# Nanobody mutations against small ribosomal subunit protein eS10

The target is eukaryotic small ribosomal subunit protein eS10: MLMPKKNWVAIYELLFKEGVMVAKKDVHMPKHPELADKNVPNLHVMKAMQSLKSRGYVKEQFAWRHFYWYLTNEGIQYLRDYLHLPPEIVPATLRRSRPETGRPRPKGLEGE

The starting nanobody, numbered sequentially along its chain: QVQLQESGGGLVQAGGSLRLSCTTSGFTFKPLVMSWFRQAPGEEREFVGAIEARSGVIYYADSVKGRFTISRDNAKNTFYLQMNSLKTEDTAVYYCAAQAFSAYGRSALPYWGQGTQVTVSS

Computed backbone of the complex, before any changes:
Amino acid sequence: MLMPKKNWVAIYELLFKEGVMVAKKDVHMPKHPELADKNVPNLHVMKAMQSLKSRGYVKEQFAWRHFYWYLTNEGIQYLRDYLHLPPEIVPATLRRSRPETGRPRPKGLEGE
Amino acid sequence: QVQLQESGGGLVQAGGSLRLSCTTSGFTFKPLVMSWFRQAPGEEREFVGAIEARSGVIYYADSVKGRFTISRDNAKNTFYLQMNSLKTEDTAVYYCAAQAFSAYGRSALPYWGQGTQVTVSS
């Protein structure tokens, strides 16, 4: 992996803070829009997400020229450990109402 | 209940302008991406443009770049498409769409409005 550690850290910090990552499928985009101030290329975000996906730390969806990645419970713990965060720090997706947690449902039933 | 409601469509002469609005409500989590699509009779739905909610970055299809402008008013939960220099080829039903977490948090599926007709006459 030729990605600088500062880019891995910046990507992981953003993903953990929000609980989700979004990137346009555009390997030629020189900076990821949410990490442009840190000069993180869009390709580095996509590569980091592919690595986390292969290890079961994120789930991926693609729609409308964009990838969406969502932390799994295992991914939350992995990033907490990687970033040396205390156990009380949680992503934004867990700080909201509980109707999103613990409820399995078939894909597409929310198709409201 | 998630709702997307388009408005502002109508009949306009070529070279004219229209502004479409999309008002959203009922999202447990705010949309991650808001998009405009259009569909002419007998054709597939075509991407027009999108805004990434967290970054504010806007993308346009090449066919509309320079003529159409996307904007939003977060206080009104409203997403806009300003269409200038309209051509007859822009005639279509225009759809607002959102990508957001479902209320149960399993996935983010697209949510679609019902569409608004834009007709450009020569």

Nothing here is measured; all structures and effects on binding are computed predictions.

## CDR1 and CDR2

Trial 1. Does V33Y give the target a stronger partner than the starting design?

Result: No, a far weaker one is predicted. The binder's Val33, in CDR1, rests against target His66 and Tyr68, while the tyrosine variant has no reliable placement. The ring probably needs more room than this site offers.

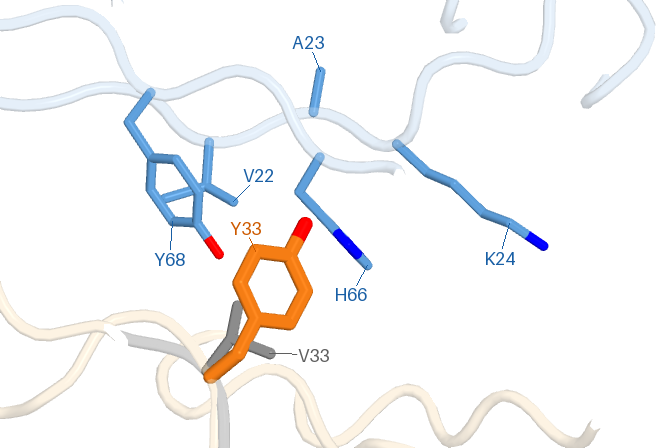
V33Y overlaid on the earlier pose, with the old side chain gray, the new one orange and target residues, including His66 and Tyr68, blue. Here and below, any dashes link polar atoms that lie close in one sampled model; the text counts only contacts that most of the models share.

Trial 2. Would S55H disrupt binding to the target?

Result: Yes, predicted binding is severely disrupted. Ser55 in CDR2 lies against Pro33 in a target loop. With histidine the binding geometry becomes uncertain, perhaps because its ring crowds that loop.

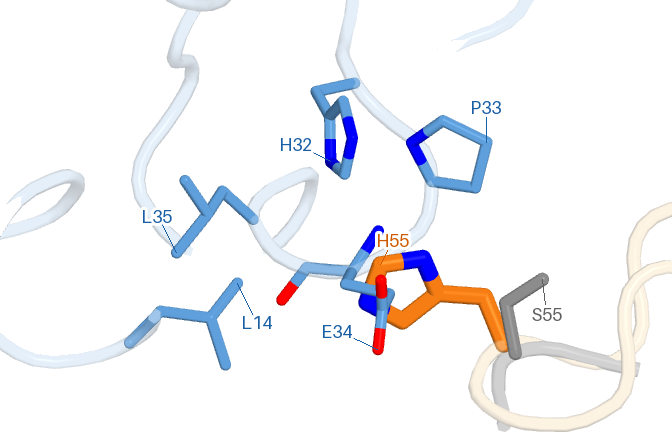
S55H overlaid on the earlier pose, near target Pro33 and Glu34.

Trial 3. How does S55Y alter the interaction with the target?

Result: The modelled interaction is greatly diminished. Again a ring replaces the serine beside target Pro33, and no convincing complex forms. Both variants suggest that this position needs a small side chain.

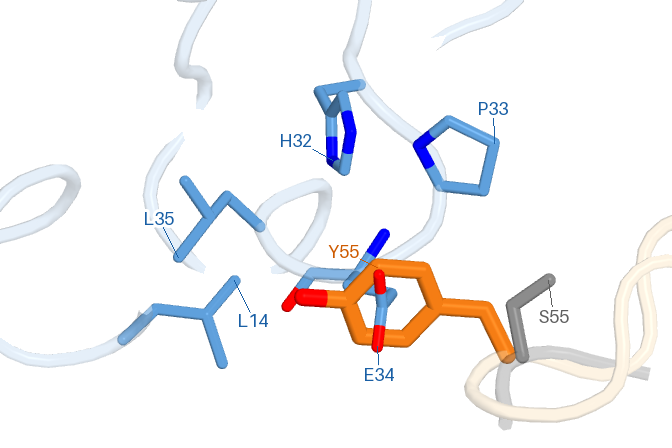
S55Y overlaid on the earlier pose, near target Pro33 and Glu34.

## Contacts around the target's strands

Trial 4. If the starting design acquires A108F, which way does binding move?

Result: Upward, the prediction says. Ala108 in CDR3 offers only a backbone hydrogen bond to target Gln61. Phenylalanine keeps it and adds packing against target Gln61, Tyr68 and Tyr70, although binder Leu32 loses touch with target Val22. Covering this aromatic surface plausibly explains the gain, and the variant becomes the current lead.

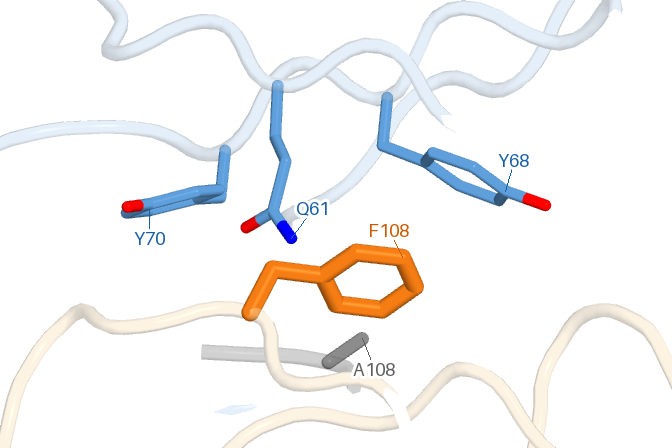
A108F with target Gln61, Tyr68 and Tyr70.

Trial 5. Were the binder to carry R54L, how would it fare relative to the current lead?

Result: It is expected to fare far worse. Arg54 in CDR2 forms salt bridges with target Glu18 and Glu34 and a hydrogen bond to the backbone of target Val20. Leucine's side chain can supply none of these, and the variant cannot be placed with confidence.

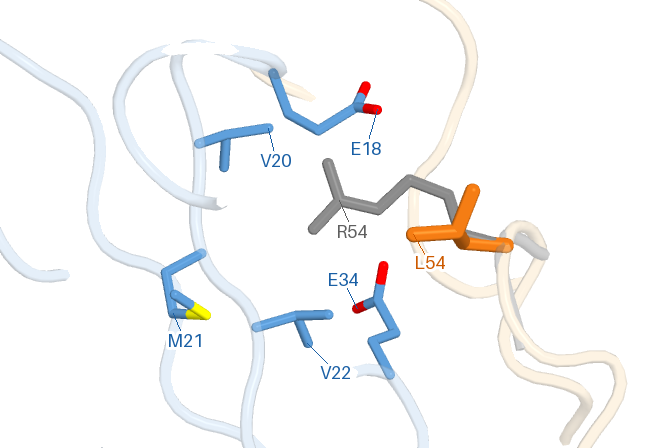
R54L overlaid on the earlier pose, near target Glu18, Val20 and Glu34.

Trial 6. Does F108H give the target a stronger partner than the current lead?

Result: No, a weaker one in the prediction. Histidine retains the backbone hydrogen bond to target Gln61 but gives up the packing on Gln61, Tyr68 and Tyr70. A smaller, more polar ring seems to cover this patch poorly.

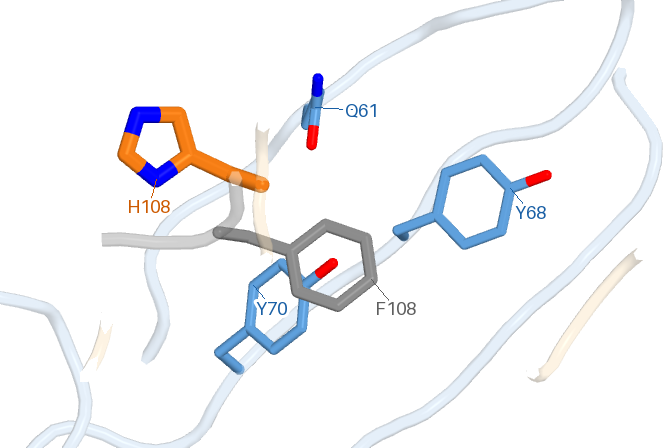
F108H beside target Gln61, Tyr68 and Tyr70.

Trial 7. Would F27S disrupt binding?

Result: No, computed binding looks undisturbed. Neither residue at this CDR1 position makes lasting contact with the target. The pose shifts: binder Phe47 meets target Trp64 as binder Trp112 leaves it, and binder Phe29 parts from target Arg96. The mutation is not carried forward.

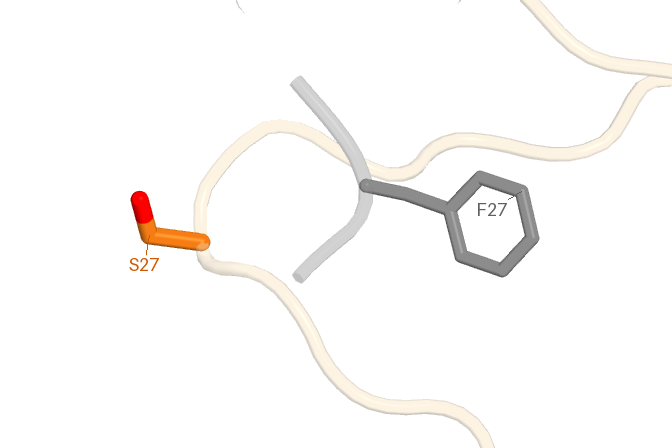
F27S with the old binder overlaid on the new pose and no target residue near enough to draw.

Trial 8. What does Y59L do to the interaction?

Result: The predicted interaction is much diminished. Tyr59 in CDR2 spans target Lys24, Met29 and His66, whereas leucine leaves the complex poorly defined. A branched side chain may be unable to replace that broad, flat surface.

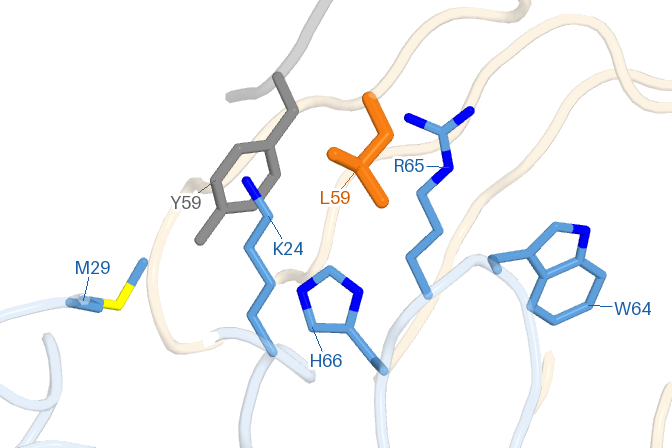
Y59L near target Lys24, Met29 and His66.

Trial 9. If the current lead acquires L32Q, where does binding go?

Result: Sharply downward, as modelled. Leu32 in CDR1 sits against target Val20 and Tyr68, and no dependable pose emerges with glutamine. Burying a polar amide on this hydrophobic patch is probably costly.

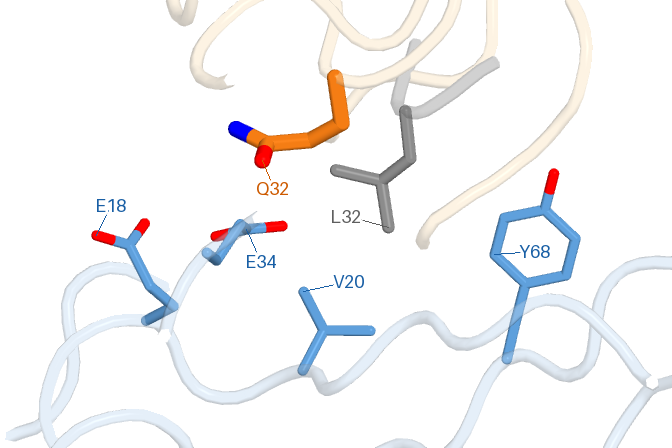
L32Q near target Val20 and Tyr68.

Trial 10. How would a binder carrying Q99H compare with the current lead?

Result: Far worse, by prediction. Gln99 in CDR3 leans on target Tyr68, and the histidine variant finds no clear seat. That contact alone does not explain so large a loss, though a rigid ring may fit badly where a flexible chain lies.

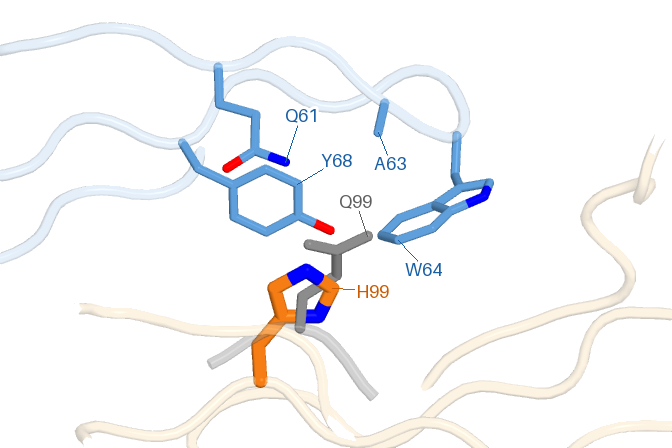
Q99H near target Trp64 and Tyr68.

Trial 11. Does Y59R make the binder a stronger partner?

Result: No, a much weaker one is computed. Tyrosine's contacts with target Lys24, Met29 and His66 give way to an uncertain pose. As with leucine, the missing ring is a likely cause, and a positive charge near target Lys24 may add repulsion.

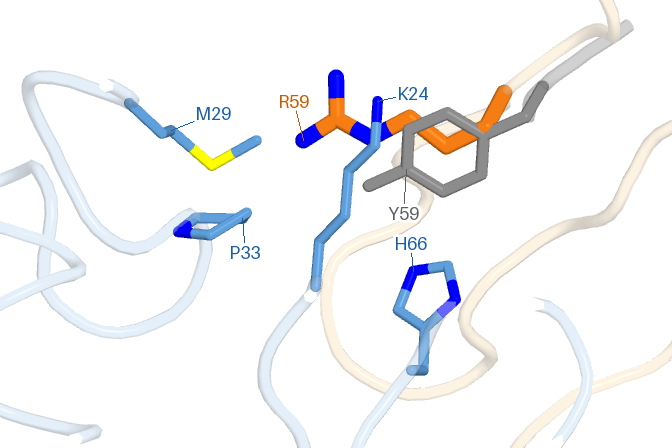
Y59R beside target Lys24, Met29 and His66.

Trial 12. Would F108R disrupt binding to the target?

Result: Yes, modelled binding is badly disrupted. Binder Phe108 covers target Gln61, Tyr68 and Tyr70, while arginine yields no trustworthy arrangement. Together with the histidine variant, this suggests that the patch prefers a nonpolar partner.

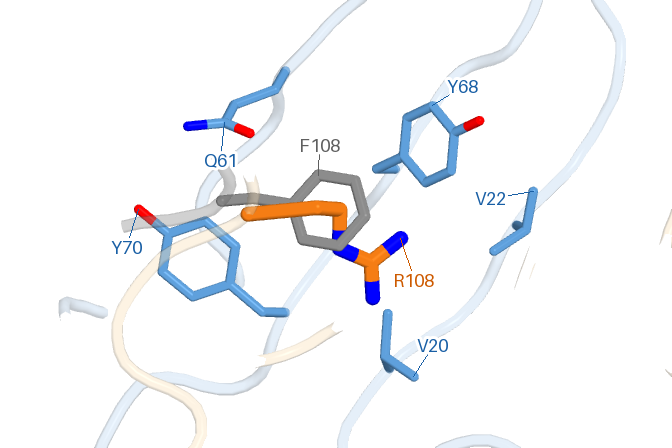
F108R near target Gln61, Tyr68 and Tyr70.

## CDR3, the target's tail and the Trp64 region

Trial 13. How does Y104D alter the interaction?

Result: The predicted interaction is enhanced. Tyr104 in CDR3 lies against target Arg98 and Pro106, whereas aspartate only grazes target Ser97 and Pro99. These contacts do not explain the gain, although a negative charge may suit the arginine-rich tail. Y104D joins A108F in the current lead.

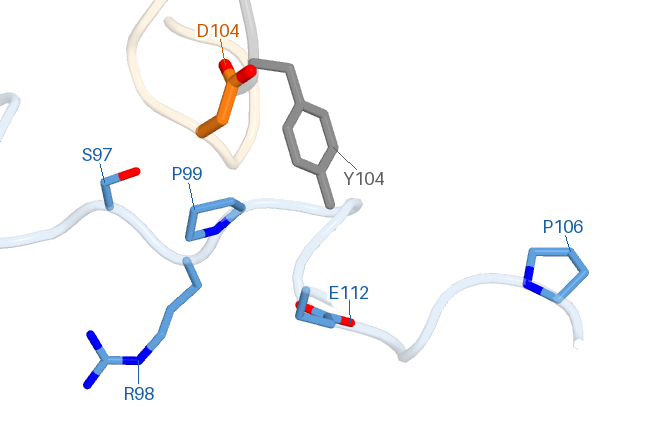
Y104D with target Ser97, Arg98, Pro99 and Pro106.

Trial 14. If the current lead acquires P110E, which way does binding move?

Result: Strongly upward, in the prediction. Pro110 in CDR3 merely brushes target Gln61, while glutamate makes a hydrogen bond to target Trp64. The pose shifts, bringing binder Phe101 onto target Gln61, Tyr68 and Trp69. Meanwhile binder Phe29 and Phe101 leave target Thr93, and binder Phe108 leaves target Tyr70. The gain may come from both the new bond and a loop that settles differently without proline's constraint. P110E is carried forward.

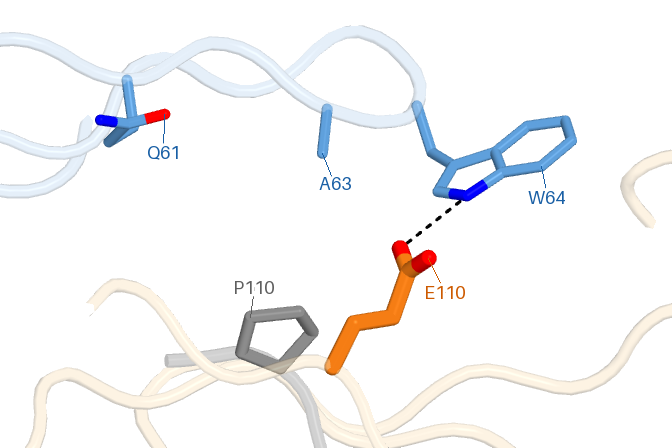
P110E with target Gln61, Ala63 and Trp64.

Trial 15. Were the binder to carry F108L, how would it fare against the target?

Result: It is predicted to do worse than the current lead. Binder Phe108 now contacts target Gln61, Ala63 and Tyr68. Leucine trades Ala63 for Tyr70 and restores the backbone hydrogen bond to Gln61. However, the pose shifts: binder Phe101 leaves target Gln61 and Tyr68 for Thr93, and binder Val33 loses target His66. The cost seems to lie partly with these other residues.

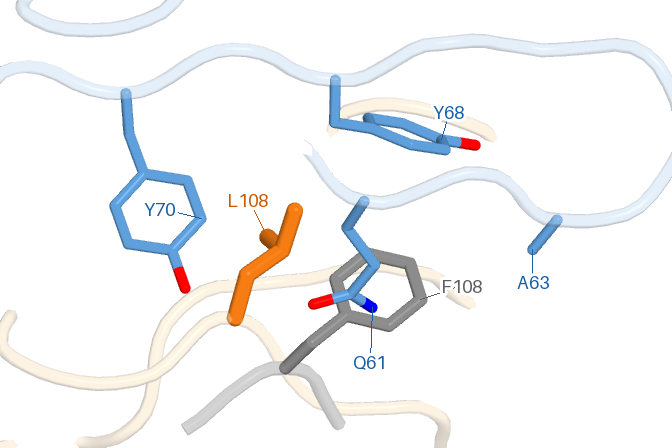
F108L with target Gln61, Ala63, Tyr68 and Tyr70.

Trial 16. Does A103W give the target a stronger partner than the current lead?

Result: No, an equivalent one is expected. Both residues at this CDR3 position make a backbone hydrogen bond to target Arg96, and tryptophan adds contact with target Arg98 and Pro99. Extra packing on a probably flexible tail may be worth little, and the current lead keeps Ala103.

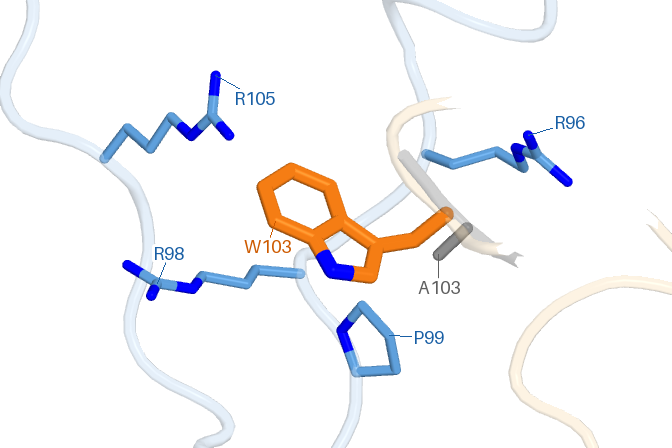
A103W with target Arg96, Arg98 and Pro99.

## The surface around target Val20 and Tyr68

Trial 17. Would L32W disrupt binding?

Result: Yes, predicted binding suffers heavily. Tryptophan keeps leucine's contacts with target Val20 and Val22 but loses Tyr68. Binder Glu52 stops packing against target His66, and binder Arg54 loses its hydrogen bond to target Val20. New contacts, from binder Phe101 to target Val22 and binder Arg106 to target Asn73, do not compensate. The bulky ring apparently unsettles CDR2.

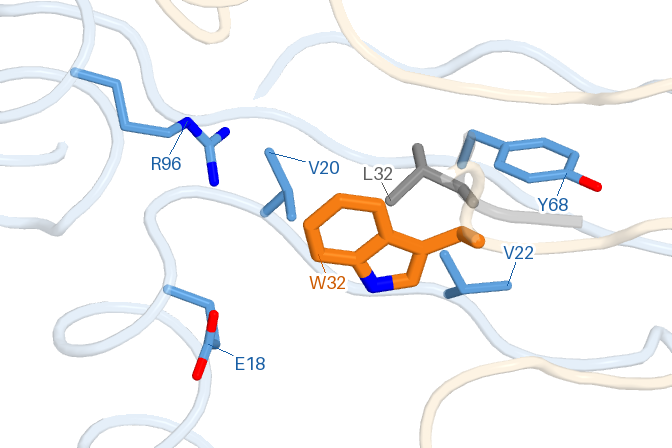
L32W with target Val20, Val22 and Tyr68.

Trial 18. How does R54S change the interaction?

Result: The computed interaction is diminished. Serine scarcely reaches target Glu34, so both salt bridges and the hydrogen bond to target Val20 disappear. Binder Phe101 also loses contact with Val20. As with leucine here, the likely problem is the loss of arginine's reach and charge.

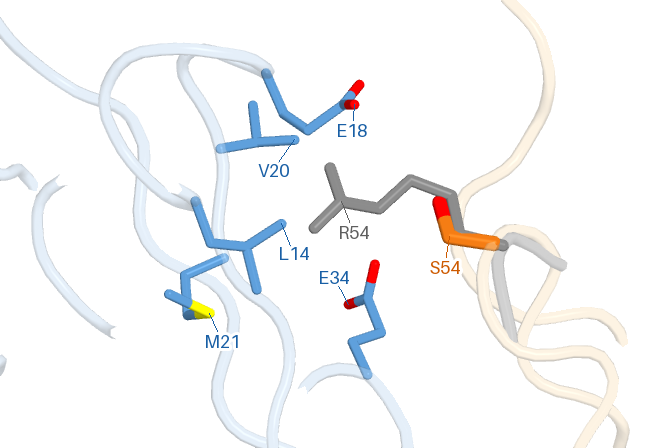
R54S near target Glu18, Val20 and Glu34.

Trial 19. If the current lead acquires F108I, where does binding go?

Result: Downward, as modelled. Isoleucine makes the backbone hydrogen bond to target Gln61 and touches Tyr68 and Tyr70, but lacks phenylalanine's packing on Gln61 and Ala63. Binder Phe101 again exchanges target Gln61 and Tyr68 for Thr93. Hydrophobicity alone appears insufficient at position 108.

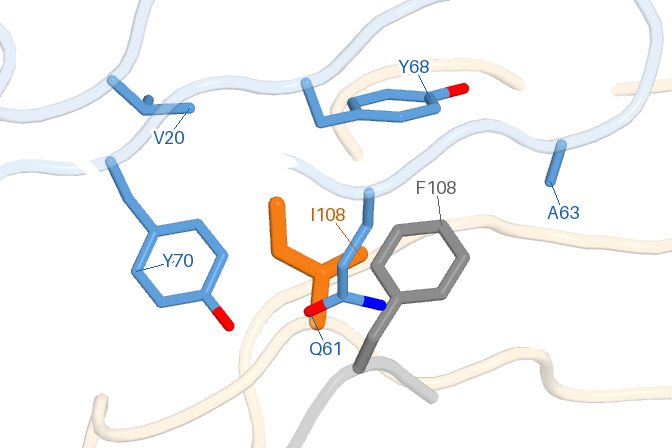
F108I with target Gln61, Ala63, Tyr68 and Tyr70.

## The whole interface

The best design carries A108F, Y104D and P110E. It is predicted to bind far better than the start, with a confidently modelled interface.

Its sequence: QVQLQESGGGLVQAGGSLRLSCTTSGFTFKPLVMSWFRQAPGEEREFVGAIEARSGVIYYADSVKGRFTISRDNAKNTFYLQMNSLKTEDTAVYYCAAQAFSADGRSFLEYWGQGTQVTVSS

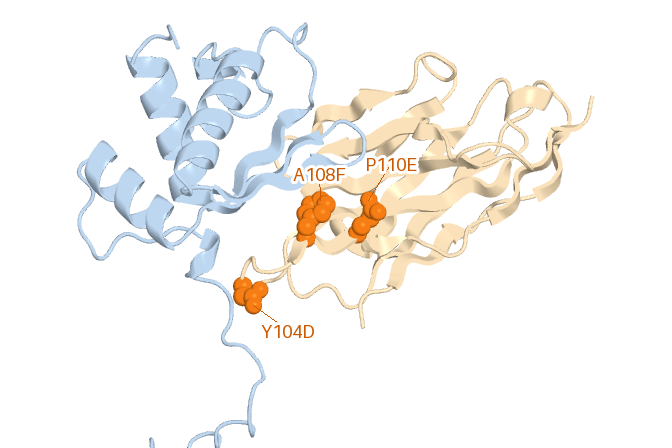
The final complex, with the target pale blue, the binder pale orange and the side chains from A108F, Y104D and P110E as orange spheres.

What does eS10 want from a binder?

The predictions favor close-fitting, mostly hydrophobic cover over the target's strands around Val20, Val22, Tyr68 and Tyr70. Binder Leu32, Val33, Gln99, Phe101 and Phe108 provide it, and all five touch target Tyr68. At position 108, phenylalanine outperforms every small, aliphatic or polar alternative tried.

Around that core, they favor binder Arg54 to pair with target Glu18 and Glu34, a small Ser55 beside target Pro33, and an aromatic Tyr59 across target Lys24, Met29 and His66. In CDR3, they favor Glu110 as a hydrogen-bond partner for target Trp64, and Asp104 near the basic tail.

They argue against added bulk at binder positions 32, 33 and 55, polar side chains at 32 and 108, histidine at 99, and removing the charge at 54 or the ring at 59. More contact is not always useful, since tryptophan at 103 touches more of the tail with no predicted benefit.